# Substitutions in an antibody Fv against a YbaB/EbfC family protein

The target is a YbaB/EbfC family DNA-binding protein from Weeksellaceae: MLKNISTEKTILLRQKQEEIKRKLDQEFIIYNSGHISIRLSLLGNIIEISNPGSKGLIDIITIINEATTEARQLFDVKQAEMLQKELVNLI

The starting Fv, with each chain numbered sequentially: VH: EVQLVESGGGLVQPGGSLRLSCAASGFPFGDYDMHWVRQAPGKGLEWVASIDRDDGDTYYADSVKGRFTISADTSKNTAYLQMNSLRAEDTAVYYCAREYQLLFVPIPGPLDYWGQGTLVTVSS VL: DIQMTQSPSSLSASVGDRVTITCRASQSIRAYLAWYQQKPGKAPKLLIYSVRLKGSGVPSRFSGSRSGTDFTLTISSLQPEDFATYYCQQYYDYPSGWTFGQGTKVEIK

Predicted complex (target, then binder):
Amino acid sequence: MLKNISTEKTILLRQKQEEIKRKLDQEFIIYNSGHISIRLSLLGNIIEISNPGSKGLIDIITIINEATTEARQLFDVKQAEMLQKELVNLI
Amino acid sequence: EVQLVESGGGLVQPGGSLRLSCAASGFPFGDYDMHWVRQAPGKGLEWVASIDRDDGDTYYADSVKGRFTISADTSKNTAYLQMNSLRAEDTAVYYCAREYQLLFVPIPGPLDYWGQGTLVTVSS
Amino acid sequence: DIQMTQSPSSLSASVGDRVTITCRASQSIRAYLAWYQQKPGKAPKLLIYSVRLKGSGVPSRFSGSRSGTDFTLTISSLQPEDFATYYCQQYYDYPSGWTFGQGTKVEIK
């Protein structure tokens, strides 16, 4: 896929990579576990937790770690997909 | 357009052998891991085997290990499943499938395209 | 070995109903979970991967979610063409350990 990529196309690809990251930074998911719902960015920033008092502190930490792990995986997959599309467009 | 076409199924006696083919088109075959998945009549899906696109390493379900061999010929865009020492419980529709692959990261992907399957019947 | 247990095994529902199918993994598979639809006599079709990402051409009424090791496929408004069997699959373990759920048959009244 990266064969025959010129220096100019490499610079453009890097610019697109940053653009993709900025777009993905604006995306959010909702992770549900029991009565708890966590809204977080794909980079893992917690925006809101509903019903935090329904669980003990250790359970909340576990749920947050599950949510951020899912967000990170989603970020990685989407970033790779969007970058792959940009490469096809460059060649 | 991505296409996978299985062939080589049929009726075979227990202990016999059969070779299945999966002819691929519409994508760069050598860039994708290929898989075989089977479905016994009226039953669910069972993963059988895979071949890694990079090093050609092969992987098998315990139920077929030592009896089945997956291979690929990139010059013919074809994957194969050599099935030896066949048993009645190997009776199934055999599908070949392509693993969704991402260029920049070693993230495993689901099976995004499947062939229509070929029936293997093992009976006396 | 990671076991995937689906529930229910079958269900009947009316057009327009919200349908929920669950799949439980016997251990953590992170977000490496896919859903497939299979119509009678046809090959499976990828619906959902990475828990919530839609495959090509998949209608918006299909969605996926996760809670720990419990995974859910939701059809928000069941259509006649949704009569099928649905399978979950983990692809977290390297291919030698990939497993499918036993399937959920959806029948339309």
């Amino acid at each position: 896929m990266l064969k025959n990529i010129s220096t100019e196309k490499t610079i453009l690809l890097r610019q697109k990579q940053e653009e993709i990251k900025r777009k993905l930074d604006q995306e959010f998911i909702i992770y549900n576990s029991g009565h708890i719902s966590i809204r977080l960015s794909l980079l893992g920033n917690i925006i809101e937790i509903s019903n935090p008092g329904s669980k003990g502190l250790i359970d909340i930490i576990t749920i947050i770690n599950e949510a951020t792990t899912e967000a990170r995986q989603l970020f990685d997959v989407k970033q790779a997909e969007m970058l792959q599309k940009e490469l096809v467009n460059l060649i | 357009e991505v296409q996978l076409v299985e062939s080589g199924g049929g009726l075979v006696q227990p202990g016999g052998s059969l070779r299945l083919s999966c002819a691929a088109s519409g994508f760069p075959f050598g860039d994708y891991d290929m898989h075989w998945v089977r479905q016994a009549p009226g039953k669910g899906l069972e993963w059988v085997a895979s071949i890694d696109r990079d090093d050609g390493d092969t992987y098998y379900a315990d139920s077929v290990k030592g009896r089945f061999t997956i291979s690929a010929d990139t010059s013919k865009n074809t994957a194969y499943l050599q099935m030896n020492s066949l048993r009645a419980e190997d009776t199934a529709v055999y599908y070949c499938a392509r693993e969704y692959q991402l260029l920049f990261v070693p993230i495993p992907g689901p099976l995004d395209y499947w062939g229509q399957g070929t029936l293997v019947t093992v009976s006396s | 070995d990671i076991q995937m247990t689906q529930s229910p095994s079958s269900l009947s529902a009316s057009v327009g109903d919200r349908v929920t199918i669950t799949c439980r993994a016997s251990q953590s598979i992170r977000a490496y979970l896919a859903w497939y639809q299979q119509k009678p006599g046809k090959a499976p079709k990828l619906l959902i991967y990475s828990v919530r990402l839609k495959g090509s051409g998949v209608p918006s009424r299909f969605s996926g979610s996760r809670s720990g090791t419990d995974f859910t496929l939701t059809i928000s408004s069941l259509q006649p063409e949704d009569f099928a069997t649905y399978y979950c699959q983990q692809y977290y373990d390297y291919p030698s350990g990939w497993t499918f759920g036993q399937g959920t048959k959806v029948e339309i009244k």

All structures and effects on binding described here are computed, and none has been tested experimentally.

1. What does light R30→K do? The substitution is predicted to be neutral, so the starting design remains the running best. In CDR-L1, arginine only grazes target T69 and Q73, and lysine grazes just Q73. Light R66 also loses its salt bridge to target E70, at no evident cost.

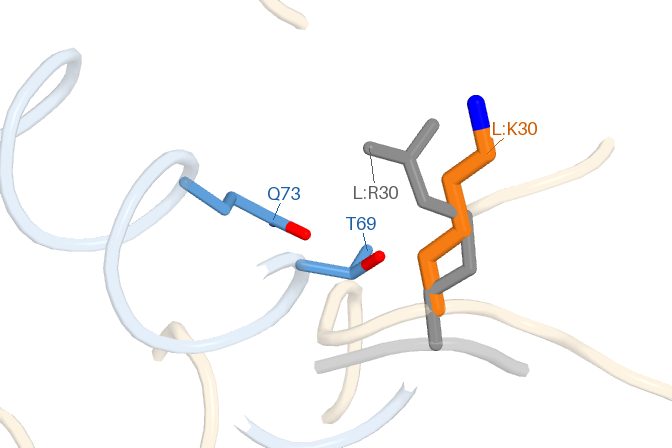
Light R30→K beside target T69 and Q73, with the old side chain gray, the new one orange and target residues blue. Here and below, any dashes link polar atoms that lie close in one sampled model; only those that persist from model to model count as bonds in the text.

2. How does heavy L102→I + L103→A fare? The pair is predicted to be deleterious and is dropped. In CDR-H3, I102 still packs against target A80 and E81 and adds Q84. A103 keeps the backbone hydrogen bond to Q84 but gives up leucine's packing, and the light R66 salt bridge disappears. Neither substitution can be blamed alone.

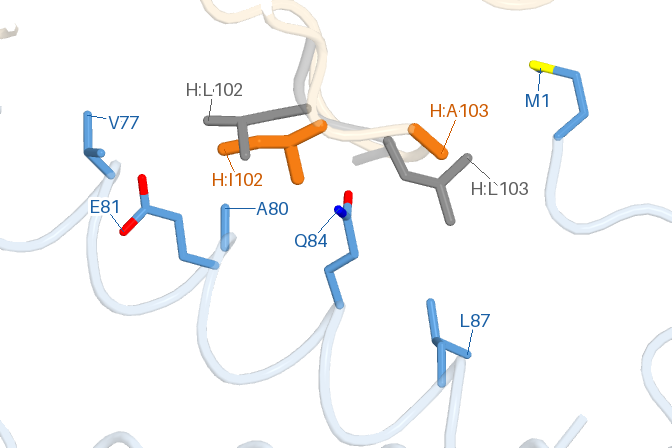
Heavy L102→I + L103→A near target A80, E81 and Q84.

3. What about heavy F104→W + light Y32→N? Together they are predicted to be neutral and are not kept. The larger ring at heavy 104 stays against target L87 and trades L2 for M1, while the short asparagine loses tyrosine's contact with target Q73. Light Y49 gains packing against target E81, and light R66 loses its salt bridge. Gains and losses may cancel.

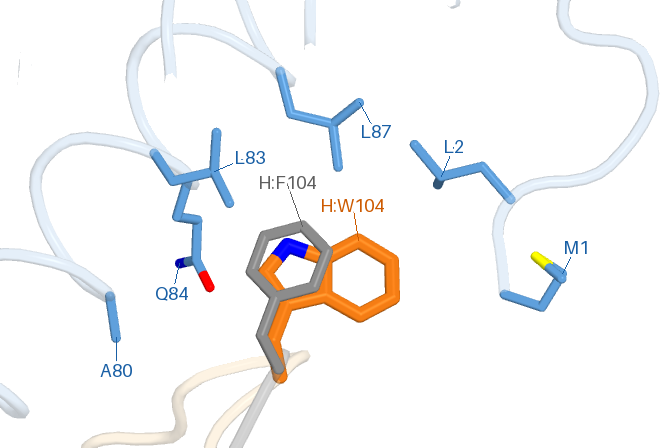
Heavy F104→W near target M1, L2 and L87.

4. What happens with light A31→I? It is predicted to be beneficial and becomes the running best. Alanine touches only target Q73. Isoleucine preserves that packing and the backbone hydrogen bond while reaching E70 and L74, probably filling spare room along the helix. Light R30 takes over from light Y32 against Q73, light Y49 packs against target E81, and light R66 hydrogen-bonds to the backbone of target E66.

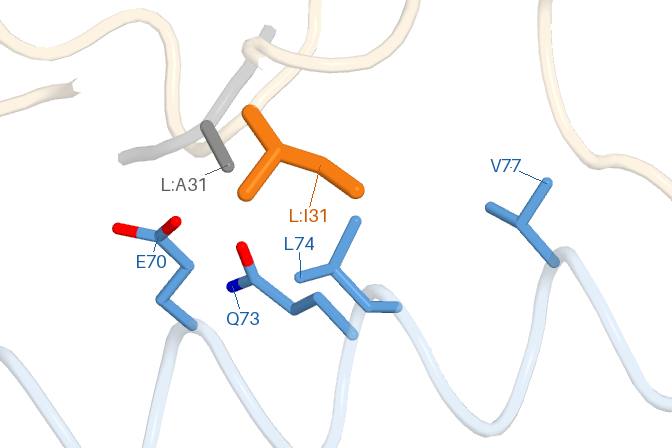
Light A31→I among target E70, Q73, L74 and V77.

5. Does heavy L103→V change anything? The predicted effect is neutral, and leucine stays. Both residues pack against target Q84 and hydrogen-bond to it through the backbone, so a shorter branched side chain appears sufficient.

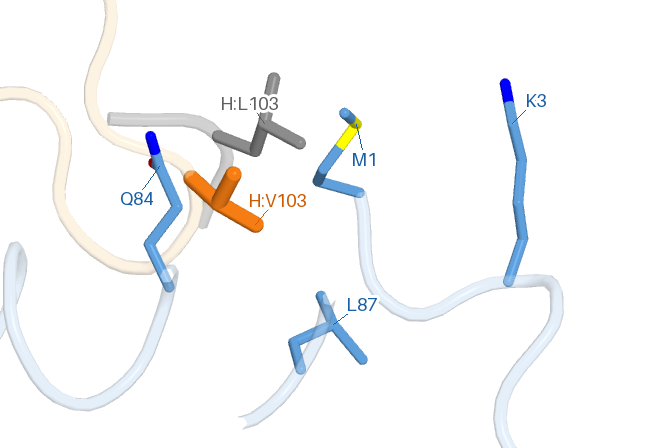
Heavy L103→V near target M1, K3, Q84 and L87.

6. Where does heavy L103→Q + light R30→H lead? This candidate is predicted to be strongly deleterious and is discarded. In the running best, these positions contact target Q84 and Q73, respectively. The candidate cannot be placed reliably on the target, leaving no contacts to explain the result.

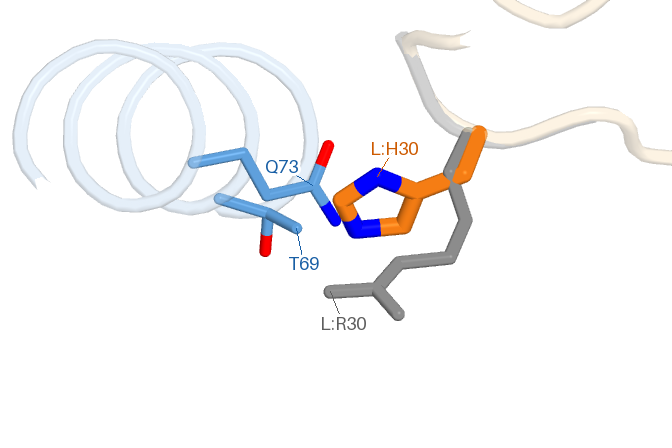
Light R30→H near target T69 and Q73, with the candidate overlaid on the earlier design's pose.

7. What comes of heavy Y100→N + light R52→H? The combination is predicted to be highly deleterious and is set aside. Asparagine loses tyrosine's hydrogen bond and packing with target E81. In CDR-L2, histidine still sits against target I29 and L74, but it loses arginine's bond to the I30 backbone and replaces the E70 salt bridge with a hydrogen bond. Light R66 and G68 also lose hydrogen bonds to target E66 and Y31. Either substitution could be costly.

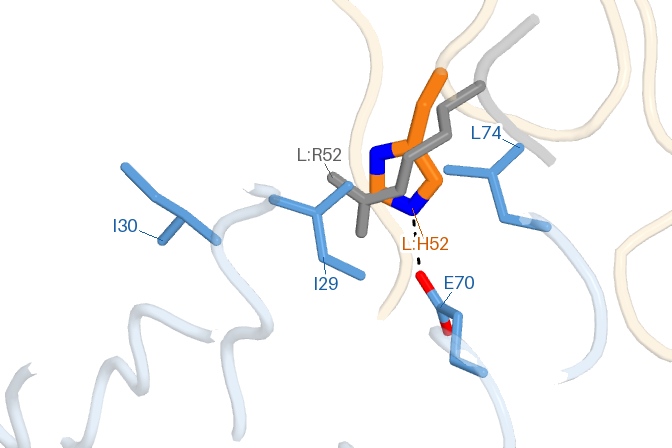
Light R52→H among target I29, I30, E70 and L74.

8. How about heavy L103→V + I107→G? The prediction is deleterious, so neither is adopted. V103 keeps its backbone bond to target Q84 and packs against L2 instead, while heavy F104 gains target A80. Glycine removes isoleucine's contact with target V77. Since V103 alone is neutral, G107 is the likelier cause, perhaps through lost packing or a floppier loop.

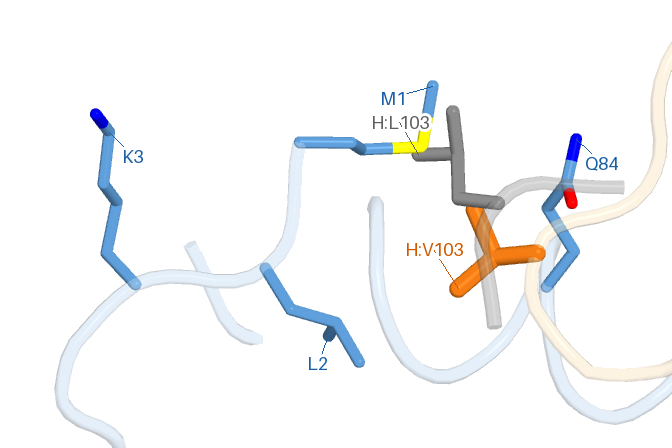
Heavy L103→V near target M1, L2, K3 and Q84.

9. What is the effect of light L53→T? It is predicted to be strongly deleterious, and leucine is retained. This CDR-L2 leucine nestles against target L74, V77 and K78, whereas the smaller, more polar threonine only brushes L74. Light Y49 loses packing with target E81, and light R66 its bond to target E66. The largely hydrophobic patch seems to need fuller coverage.

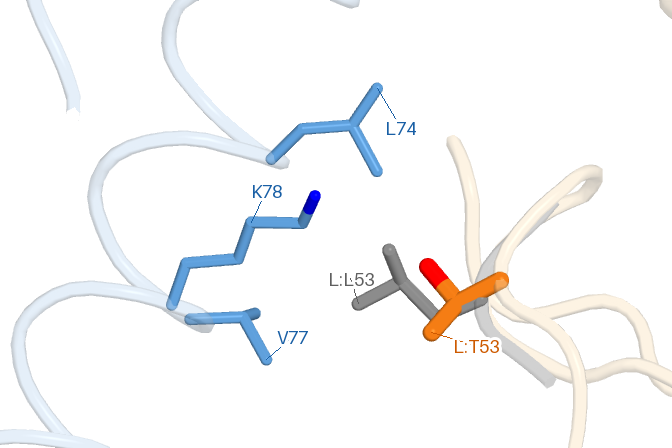
Light L53→T facing target L74, V77 and K78.

10. And heavy L103→T? This one is predicted to be neutral, leaving the running best unchanged. Threonine keeps the backbone bond to target Q84 and exchanges packing for a side-chain hydrogen bond to it, plausibly an even trade. Light R66 loses its bond to target E66.

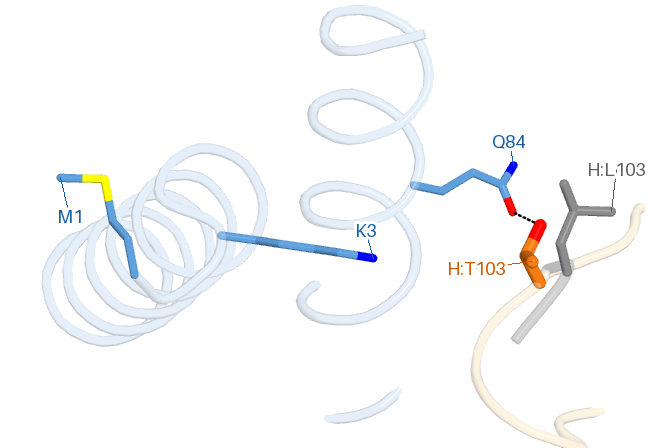
Heavy L103→T near target M1, K3 and Q84.

11. How does light L53→P perform? Proline is predicted to be severely deleterious and is not carried forward. It makes only glancing contact with target L74 and K78 and misses V77. It may also distort the loop, but its shared shortcoming with threonine appears to be less reach than leucine.

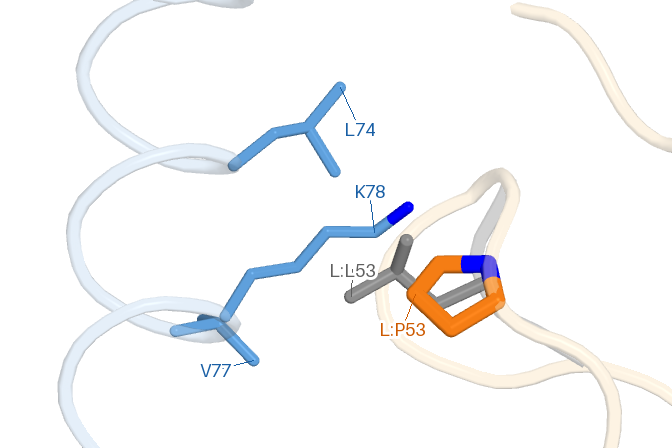
Light L53→P facing target L74, V77 and K78.

12. What follows from light S50→K? A strongly deleterious effect is predicted, so serine stays. This small CDR-L2 residue lies at the edge of contact with target L74 and V77. With lysine, no dependable binding arrangement emerges. A long, charged side chain may fit poorly beside these nonpolar residues, though no contacts confirm this.

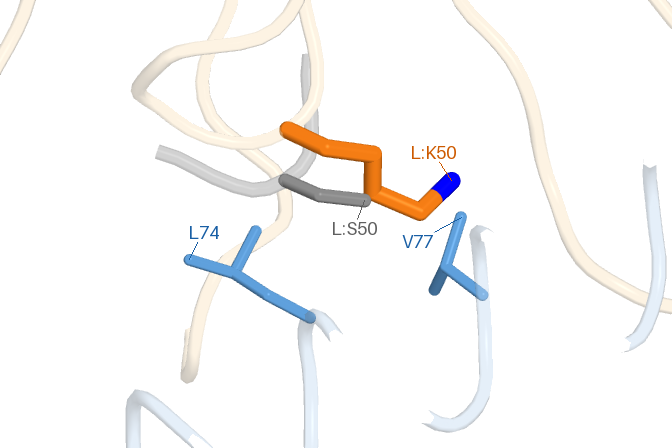
Light S50→K beside target L74 and V77.

13. What does heavy L102→H + light S50→V yield? The pair is predicted to be deleterious and is left behind. Histidine adds a hydrogen bond to target E81 but loses A80, while valine packs against target V77. Heavy Y100 switches its hydrogen bond from E81 to target Q84, and heavy F104 and light R30 lose their packing with target L87 and Q73. The new contacts apparently fail to offset these shifts, which cannot be assigned to either substitution.

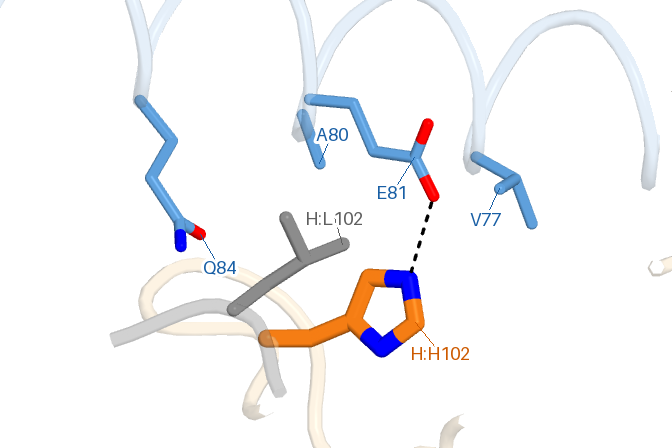
Heavy L102→H near target V77, A80, E81 and Q84.

14. Does heavy G30→S + light R30→G matter? The candidate is predicted to be neutral and is not taken up. Heavy 30, in CDR-H1, has no consistent target contact with either residue. At light 30, arginine's packing against target Q73 dwindles to a faint touch, suggesting that it contributes little.

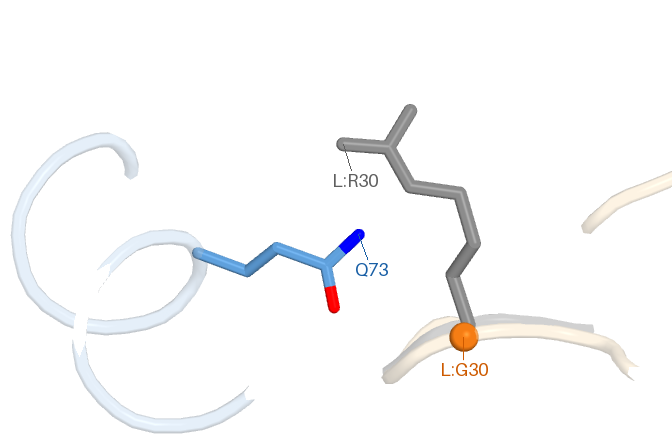
Light R30→G beside target Q73.

15. What happens with heavy Y100→D? The substitution is predicted to be deleterious, and tyrosine remains. Like asparagine, aspartate loses both the hydrogen bond and the packing with target E81. Both are probably too short, and aspartate's negative charge may also be unwelcome near a glutamate.

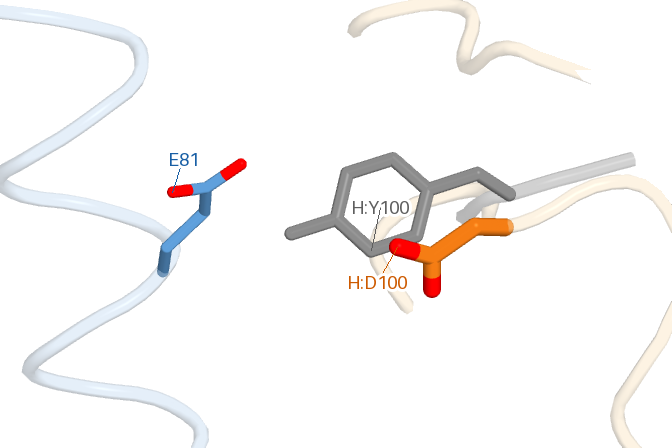
Heavy Y100→D near target E81.

16. What about light Y49→L? This framework substitution is predicted to be strongly deleterious and is rejected. Tyrosine packs against target E81 and hydrogen-bonds to it, while leucine makes no lasting target contact. Light R66 also loses its bond to target E66. Tyrosine's reach and hydroxyl group likely both matter.

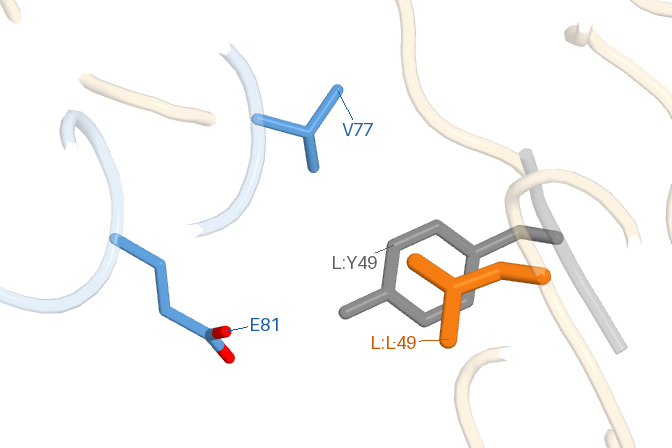
Light Y49→L near target V77 and E81.

17. How does heavy R53→N + V105→L turn out? It is predicted to be beneficial and becomes the running best. Heavy 53, in CDR-H2, has no stable target contact before or after. In CDR-H3, valine touches only target A80, whereas the longer leucine also covers D76 and V77, although light I31 loses target L74. The wider packing is a plausible explanation, but neither substitution is tested alone.

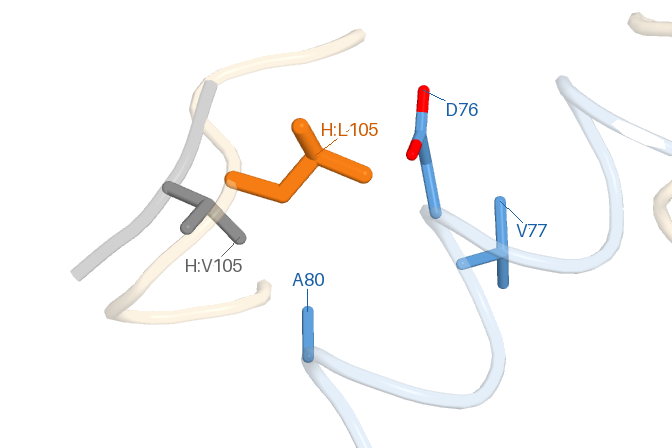
Heavy V105→L against target D76, V77 and A80.

The best design overall carries light A31→I + heavy R53→N + heavy V105→L. Its predicted binding is much better than that of the starting design, with moderate confidence in the modeled interface.

Its sequence is: VH: EVQLVESGGGLVQPGGSLRLSCAASGFPFGDYDMHWVRQAPGKGLEWVASIDNDDGDTYYADSVKGRFTISADTSKNTAYLQMNSLRAEDTAVYYCAREYQLLFLPIPGPLDYWGQGTLVTVSS VL: DIQMTQSPSSLSASVGDRVTITCRASQSIRIYLAWYQQKPGKAPKLLIYSVRLKGSGVPSRFSGSRSGTDFTLTISSLQPEDFATYYCQQYYDYPSGWTFGQGTKVEIK

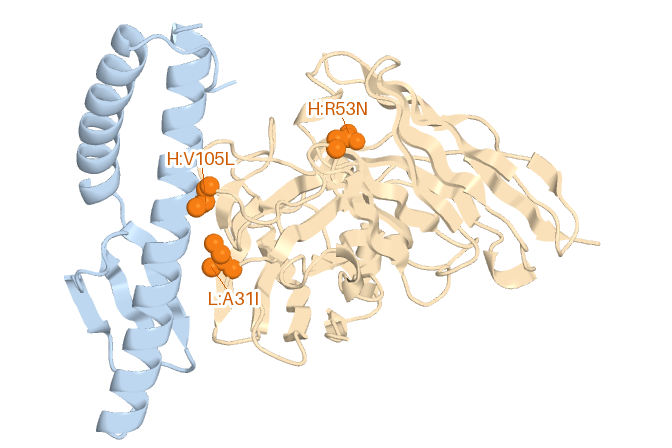
The final complex, with the target pale blue, the binder pale orange and side chains that differ from the start as orange spheres.

For this target, the predictions favor generous nonpolar packing along the helix from E70 to L87. That means isoleucine at light 31 against target E70 and Q73, leucine at light 53 against target L74, V77 and K78, and probably leucine at heavy 105 against target D76, V77 and A80. Heavy L102 covers target A80 and E81, and an aromatic ring at heavy 104 meets target L87.

The favored polar partners are long ones: tyrosines at heavy 100 and light 49 for target E81, and arginines at light 52 and 66 for target E70, though neither arginine is varied alone. Heavy 103 bonds to target Q84 through its backbone and accepts leucine, valine or threonine, while light 30 tolerates lysine or glycine. The predictions argue against shortening light L53 or either of those tyrosines, against lysine at light 50 and, less directly, against glycine at heavy 107.